Target, a DUF3088 family protein: MSDAVRADLFLLKPGFGDPAFPDDVFFDRYSALLEGVLVAFPKLASAIQVHHVDFERPRREVIRLAGENCQTLPRLVLPPGLGSHHATDEFEGRRSVAGATSIVAVLVELYDIPPPHP

Starting nanobody, numbered sequentially along the chain: EVQLVESGGGLVQPGGSLRLSCAASGRTSSIDAMGWFRQAPGKGRELVASIITDTGRRYYPDSVEGRFTISRDNAKRMVYLQMNSLRAEDTAVYYCAADDPEKVDPTFGYWGQGTQVTVSS

The two are predicted to dock like this:
Amino acid sequence: MSDAVRADLFLLKPGFGDPAFPDDVFFDRYSALLEGVLVAFPKLASAIQVHHVDFERPRREVIRLAGENCQTLPRLVLPPGLGSHHATDEFEGRRSVAGATSIVAVLVELYDIPPPHP
Amino acid sequence: EVQLVESGGGLVQPGGSLRLSCAASGRTSSIDAMGWFRQAPGKGRELVASIITDTGRRYYPDSVEGRFTISRDNAKRMVYLQMNSLRAEDTAVYYCAADDPEKVDPTFGYWGQGTQVTVSS
């Protein structure tokens, strides 16, 4: 057995600005949705490390694990050797996927949580 | 997916006006925000107008405020940029852009092909 590599889930910190709308402060509804999934299924904490990331590029923590071309958030980066047809991005031996819909599909498939109600 | 097509660019004299149009098609019901960007030769893309679709809230940088107006016709799935009091420094390729709310990034997720605006006497 040993120190298994956890998946890495990158979420946006709430309370960010966006230069396209400079007078406003936002939260990301889909990062918030995934926070709710983590609360609902606490068993995920042993398999998934959560990172809270600023809005601005470069998102260096994300680049390190998913590559410069895969900085969109929310993003799940799977451990080496683990894959899903929902996670088609690849960088240095790890698969990843952005977007809450695809991320939840991976969690259902690989981490044994119930599917979202249709 | 979302497809964006710009039109209305052209050659105009300083002080003149142009109206750019952006037709959106595809899965447009998920778009929460749209914007216009411009890119002059050798420079980066610059936001010139943005709009939040459900509130109609609009934003402009100082360089164009008072001269440019963004508007939207939801029934026709159109976004417009009215450009008045045009100056030589407004010469650029103008791009329409729309958000992808599931994949958050400082750049918008969908972009049109661009339309050239040239302000010259």

All structures and binding effects here were predicted by a model, and experiments might tell a different story.

## Mutant 1: A33E

With A33E, predicted affinity fell sharply. Ala33, in the binder's CDR1, had packed against the target's Phe21, and the mutant could not be placed reliably on the target. Glutamate is longer and charged, so it probably suited a close contact with an aromatic ring poorly. The starting design remained the parent.

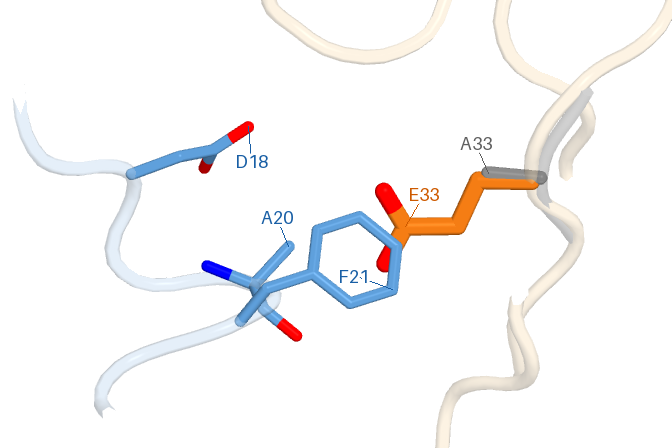
A33E laid onto the parent's pose near target Asp18, Ala20 and Phe21, with the old side chain gray, the new one orange and target residues blue. Dashes in these pictures mark polar contacts in a single prediction; a bond that most other predictions lack is treated as absent in the text.

## Mutant 2: Y59L/K103Q

The pair Y59L/K103Q was expected to hurt binding badly. In the parent, Tyr59 of CDR2 rested on the target's Pro22, and Lys103 of CDR3 lay against target Thr72 and Ala98. No dependable complex emerged for the mutant. Losing the ring against proline or changing the lysine could each have been responsible.

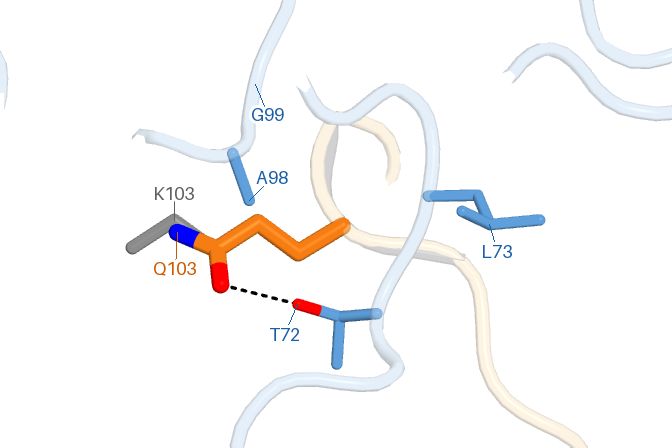
K103Q with target Thr72, Leu73, Ala98 and Gly99.

## Mutant 3: V104G

V104G improved the modelled interface. Val104 in CDR3 had packed against target Leu12, Asp28 and Phe55, while its backbone hydrogen-bonded to Arg59 and Leu73. Glycine only grazed the target's Asp28 and Tyr30, but the binder settled into a shifted pose.

Binder Leu47 now reached target Pro22, binder Tyr59 reached Asp24, and the backbone of binder Pro101 hydrogen-bonded to Tyr30. Binder Glu102 gave up its packing on Tyr30 and its hydrogen bonds to the backbone of target Ala100 and Thr101. Glycine's small size and flexibility may have let the whole nanobody sit better, outweighing the lost contacts. This mutant became the parent.

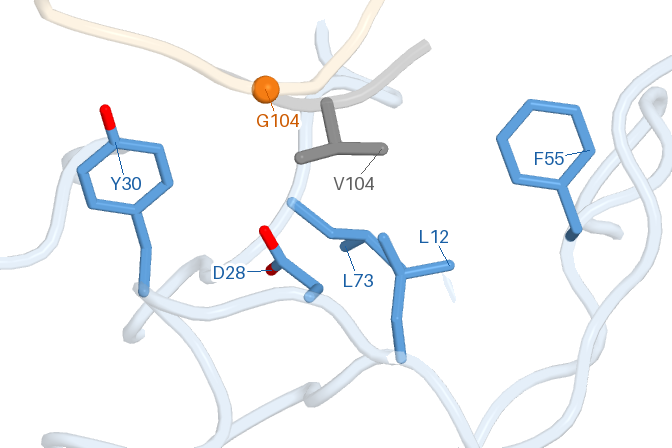
V104G with target Leu12, Asp28, Tyr30, Phe55 and Leu73.

## Mutant 4: R58T/T107S

R58T/T107S was predicted to bind much worse than the new parent. Arg58 in CDR2 had no consistent contact with the target, whereas Thr107 in CDR3 hydrogen-bonded to target Asp18 and touched Phe21. The mutant's binding mode was uncertain. Serine keeps threonine's hydroxyl and Arg58 had no contact to lose, so the contacts offered no clear explanation.

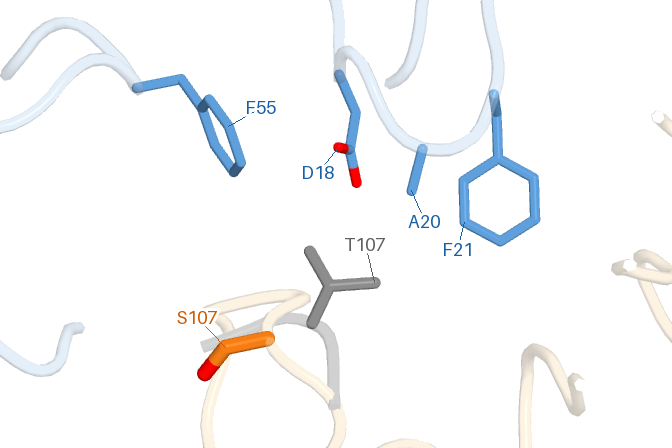
T107S with target Asp18, Ala20, Phe21 and Phe55.

## Mutant 5: D32Y/F108Y

The modelled interface deteriorated severely with D32Y/F108Y. Asp32 in CDR1 had formed a salt bridge with the target's Arg29, and Phe108 in CDR3 had packed against target Ala20 and Phe21. One tyrosine removed a complementary charge and the other brought a hydroxyl to a nonpolar contact. Either might explain why no convincing pose was found.

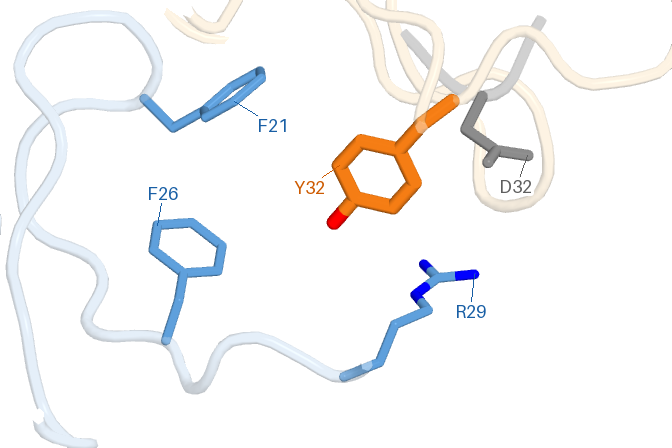
D32Y laid onto the parent's pose near target Phe21, Phe26 and Arg29.

## Mutant 6: Y59W

Y59W alone caused a large drop in predicted affinity. By now the binder's Tyr59 packed against target Phe21, Pro22 and Asp24 and also hydrogen-bonded to Asp24. With tryptophan, the binder had no well-defined placement. The site appeared to need tyrosine's particular shape and hydroxyl, which a larger aromatic ring could not supply.

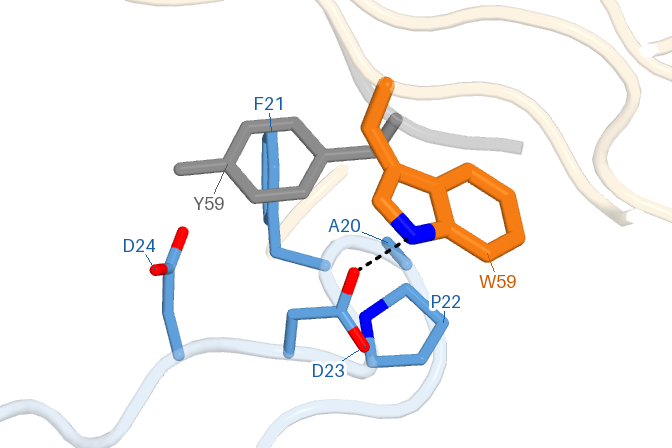
Y59W with target Ala20, Phe21, Pro22, Asp23 and Asp24.

## Mutant 7: I52Y

Another single substitution, I52Y, was expected to be very damaging. Ile52 in CDR2 was one of several binder side chains gathered around the target's Phe21, and the mutant gave no trustworthy complex. Tyrosine can pack well against phenylalanine, but here there was probably too little room for it.

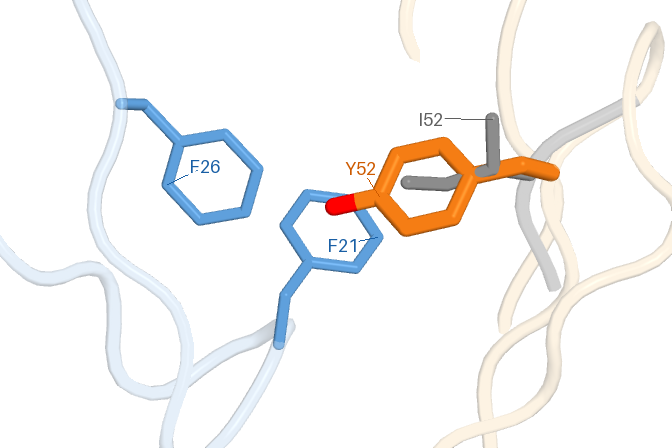
I52Y laid onto the parent's pose near target Phe21 and Phe26.

## Mutant 8: R57K/D99N

Predicted affinity rose with R57K/D99N. In CDR2, the binder's Lys57 kept the salt bridge that its arginine had made with target Asp24. Binder position 99, in CDR3, made no lasting target contact as either aspartate or asparagine. The contacts therefore did not explain the gain, and neither substitution could be credited alone. Both were carried into the next parent.

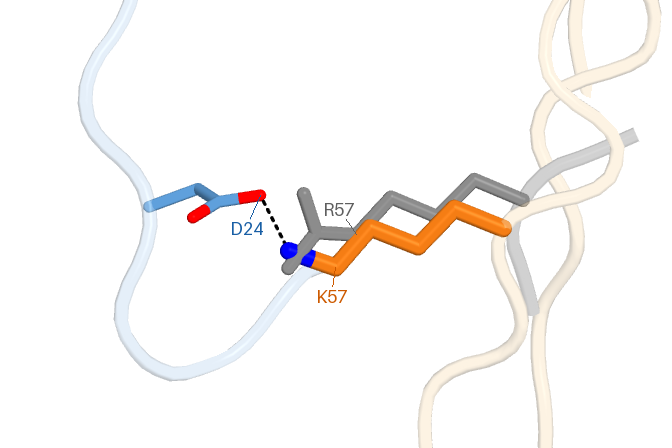
R57K with target Asp24.

## Mutant 9: D32W/P101I

D32W/P101I was predicted to bind far worse. The binder's Trp32 merely brushed target Arg29, where aspartate had made a salt bridge. In CDR3, Ile101 retained the backbone hydrogen bond that proline had made to target Tyr30. The lost charge pair was a plausible cause, consistent with mutant 5, although removing proline could also have loosened the loop.

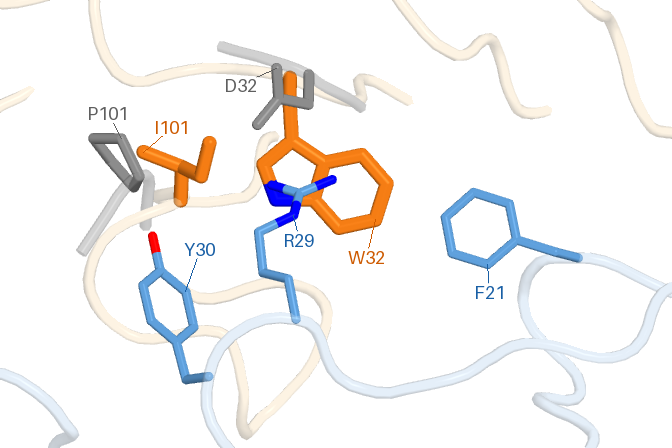
D32W and P101I with target Phe21, Arg29 and Tyr30.

## Mutant 10: G104P

With G104P, the modelled interface deteriorated. The binder's Gly104 had only light contact with target Asp28 and Tyr30, while proline packed properly against Tyr30. As with valine, more contact at this position went with a poorer result. Proline restricts the backbone, which suggested that the loop benefited from glycine's freedom or its lack of bulk.

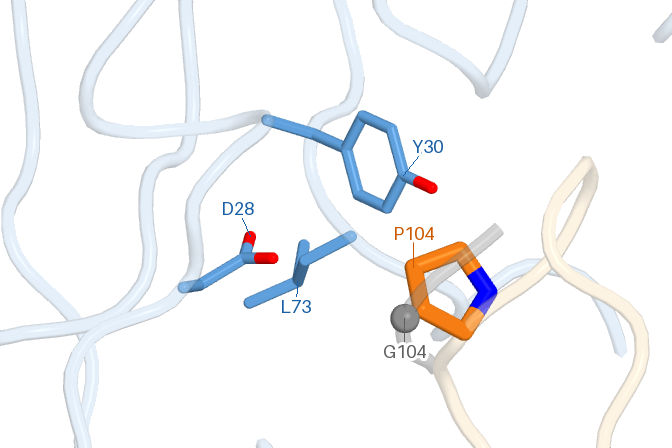
G104P with target Asp28, Tyr30 and Leu73.

## Mutant 11: A33V/T107D

Combining A33V with T107D lowered predicted affinity steeply. Binder Ala33 and Thr107 had both touched the target's Phe21, and Thr107 also packed against and hydrogen-bonded to target Asp18. The mutant could not be positioned with confidence. Valine may have crowded Phe21, or the new aspartate may have been repelled by Asp18.

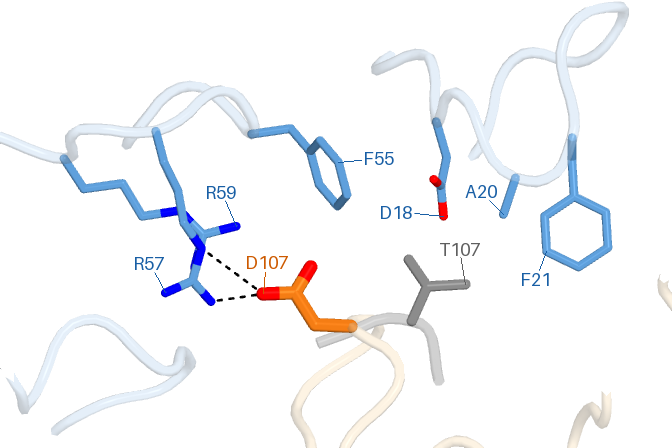
T107D with target Asp18, Ala20, Phe21, Phe55, Arg57 and Arg59.

## Mutant 12: S50W/D105E

S50W/D105E was expected to hurt a great deal. Ser50 in CDR2 had hydrogen-bonded to the backbone of target Ala20 and sat against Phe21. Asp105 in CDR3 had formed salt bridges with the target's Arg57 and Arg59, packed on Thr72 and hydrogen-bonded to the Leu73 backbone.

No reliable pose remained. Tryptophan was probably too large for the serine's place, and glutamate, though still negative, may have been too long to preserve the aspartate's network. Their effects could not be separated.

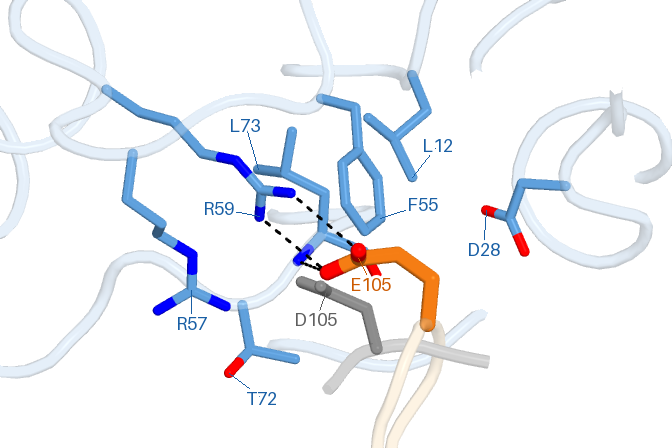
D105E with target Leu12, Asp28, Phe55, Arg57, Arg59, Thr72 and Leu73.

## Mutant 13: S50D/G104L

The modelled interface became much worse with S50D/G104L, and the complex was left poorly defined. At binder position 50, a charge replaced the hydroxyl beside target Ala20 and Phe21, where it would likely be costly to bury. At position 104, leucine added bulk where glycine had only skimmed target Asp28 and Tyr30. Either change could have disturbed the fit.

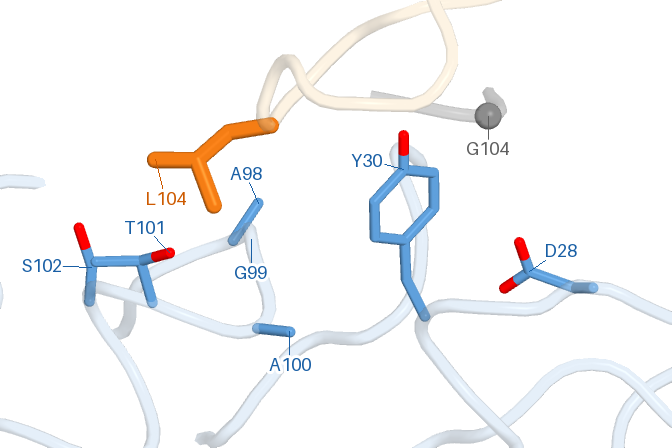
G104L laid onto the parent's pose near target Asp28, Tyr30, Ala98, Gly99, Ala100, Thr101 and Ser102.

## Mutant 14: K103F/P106H

Predicted affinity fell with the CDR3 pair K103F/P106H. The binder's Lys103 had scarcely reached target Tyr30, whereas phenylalanine packed against Thr72, Ala98 and Gly99. Neither proline nor histidine at binder position 106 held a steady contact.

Binder Asp32 gained a hydrogen bond to target Tyr30 while binder Pro101 lost its own, and binder Glu102 gained contacts with Gly99 and the Thr101 backbone. These added contacts did not account for the decline, which may have reflected a less favorable loop shape.

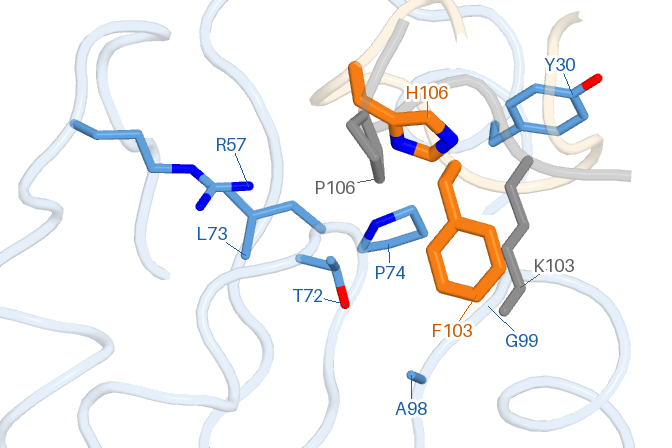
K103F and P106H with target Tyr30, Arg57, Thr72, Leu73, Pro74, Ala98 and Gly99.

## Mutant 15: K103R/T107S

K103R/T107S was predicted to bind better. The binder's Arg103 lightly touched target Ala98 and Gly99 instead of Tyr30. Ser107 left threonine's partners, target Asp18 and Phe21, to pack on Phe55 and hydrogen-bond to the target's Arg57. Binder Pro101 traded its hydrogen bond to Tyr30 for packing, binder Glu102 also packed on Tyr30, and binder Pro106 reached target Leu12.

The gain seemed to come from a resettling of CDR3. T107S had also appeared in the unfavorable mutant 4, with a different partner and parent, so serine could not be called beneficial by itself. This mutant became the parent.

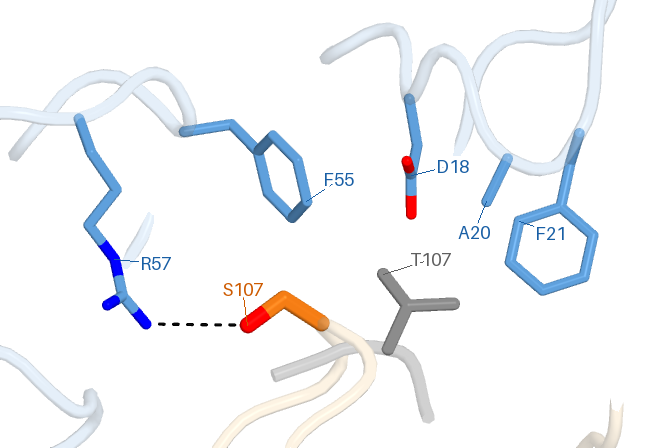
T107S with target Asp18, Ala20, Phe21, Phe55 and Arg57.

## Mutant 16: A33M/D105W

A large loss of predicted affinity followed A33M/D105W, and no credible pose was obtained. Methionine put a long side chain where binder Ala33 had met target Phe21. Tryptophan removed the charge with which binder Asp105 had engaged the target's Arg57 and Arg59, and added bulk near Thr72 and Leu73. Both were plausible causes.

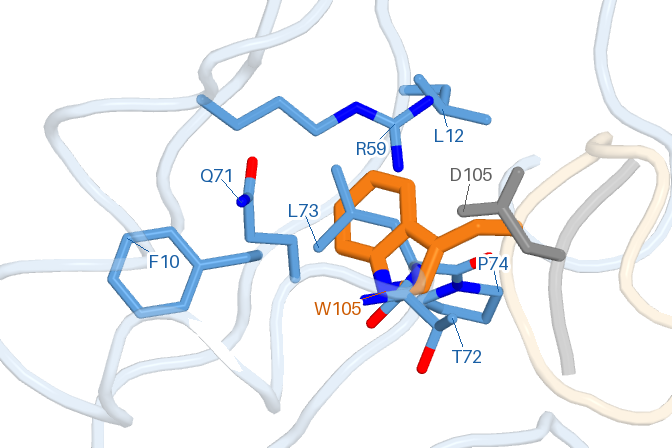
D105W laid onto the parent's pose near target Phe10, Leu12, Arg59, Gln71, Thr72, Leu73 and Pro74.

## Mutant 17: E102P/G104F

With E102P/G104F, the modelled interface deteriorated greatly. Binder Glu102 had packed on target Tyr30 and hydrogen-bonded to Thr101 and, backbone to backbone, to Ala100. Proline, which lacks both a carboxylate and a backbone NH, only grazed Tyr30 and Gly99. Binder Phe104 just reached target Thr72, replacing glycine's faint contacts with Leu73, Pro74 and Gly99.

Further along the loop, Pro106 lost target Leu12 and Asp28, and Ser107 lost its hydrogen bond to the target's Arg57. Together, the substitutions seemed to have displaced much of CDR3.

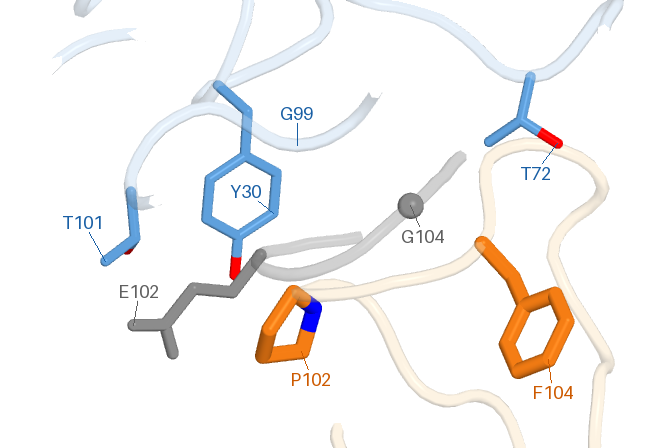
E102P and G104F with target Tyr30, Thr72, Gly99 and Thr101.

## Mutant 18: P106W

P106W was predicted to bind far worse. The binder's Pro106 had nestled against target Leu12 and Asp28. Tryptophan lay against Phe21 instead, and neighboring Ser107 lost its hydrogen bond to the target's Arg57. The large ring probably could not occupy proline's place, and the loop may also have missed proline's rigidity.

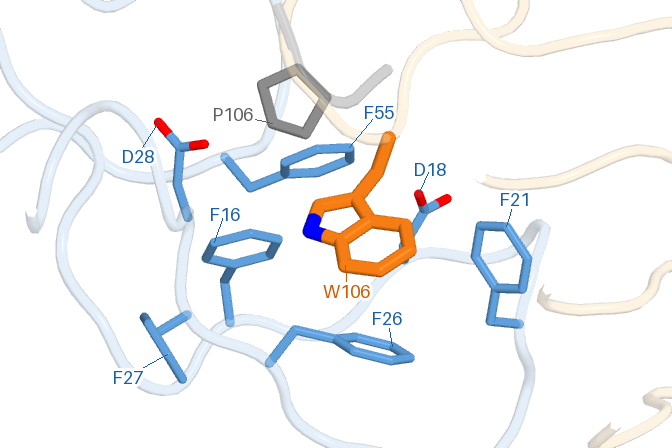
P106W with target Phe16, Asp18, Phe21, Phe26, Phe27, Asp28 and Phe55.

## Mutant 19: S50M/P101V

S50M/P101V was expected to hurt severely, and the mutant's placement was unresolved. Methionine removed the hydroxyl of binder Ser50, which had bonded to the target's Ala20 backbone beside Phe21. Valine replaced the Pro101 ring that had packed on target Tyr30. Every replacement of Ser50 had been larger and had fared poorly, suggesting a tight site, though none was tested alone.

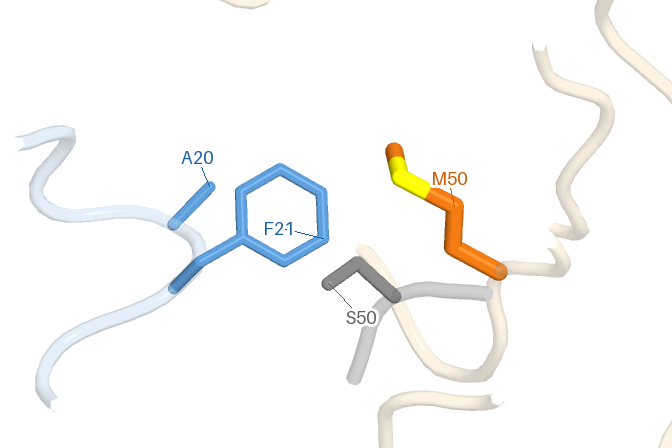
S50M with target Ala20 and Phe21.

## The overall best design

Mutant 15 was the best design, carrying R57K/D99N/K103R/V104G/T107S relative to the start. It was predicted to bind far better than the starting nanobody, although its modelled interface was only moderately certain.

Final sequence: EVQLVESGGGLVQPGGSLRLSCAASGRTSSIDAMGWFRQAPGKGRELVASIITDTGKRYYPDSVEGRFTISRDNAKRMVYLQMNSLRAEDTAVYYCAANDPERGDPSFGYWGQGTQVTVSS

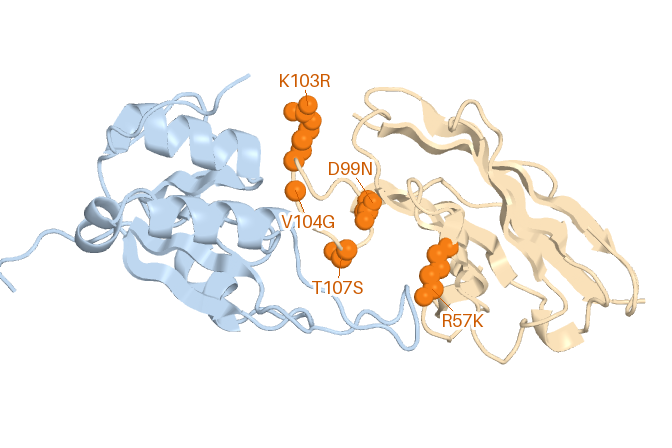
The final complex, with the target pale blue, the binder pale orange and the side chains that differ from the start as orange spheres.

## What this target wants from a binder

The predictions favored a close, mostly nonpolar fit around the target's Ala20, Phe21 and Pro22. On the binder, this meant small Ala33 and Ser50, with serine bonding to the target backbone, hydrophobic Leu47, Ile52 and Phe108, and Tyr59, which also hydrogen-bonded to target Asp24.

They also favored complementary charges: binder Asp32 against target Arg29, a positive residue at binder position 57 against Asp24, and binder Asp105 against the target's Arg57 and Arg59. In CDR3, the preferred arrangement had Pro101 and Glu102 on target Tyr30, with Glu102 also bonding to Ala100 and Thr101. Gly104 added no bulk, compact Pro106 lay on target Leu12 and Asp28, and the small, polar Ser107 met the target's Phe55 and Arg57.

The changes to avoid, according to the predictions, were added bulk or charge around target Phe21, broken salt bridges, and large or stiffening replacements at binder position 104. The clearest evidence came from single substitutions, which favored Ala33, Ile52, Tyr59, Gly104 and Pro106 over the alternatives tried alone. The other preferences rested on contacts and paired substitutions and were less certain.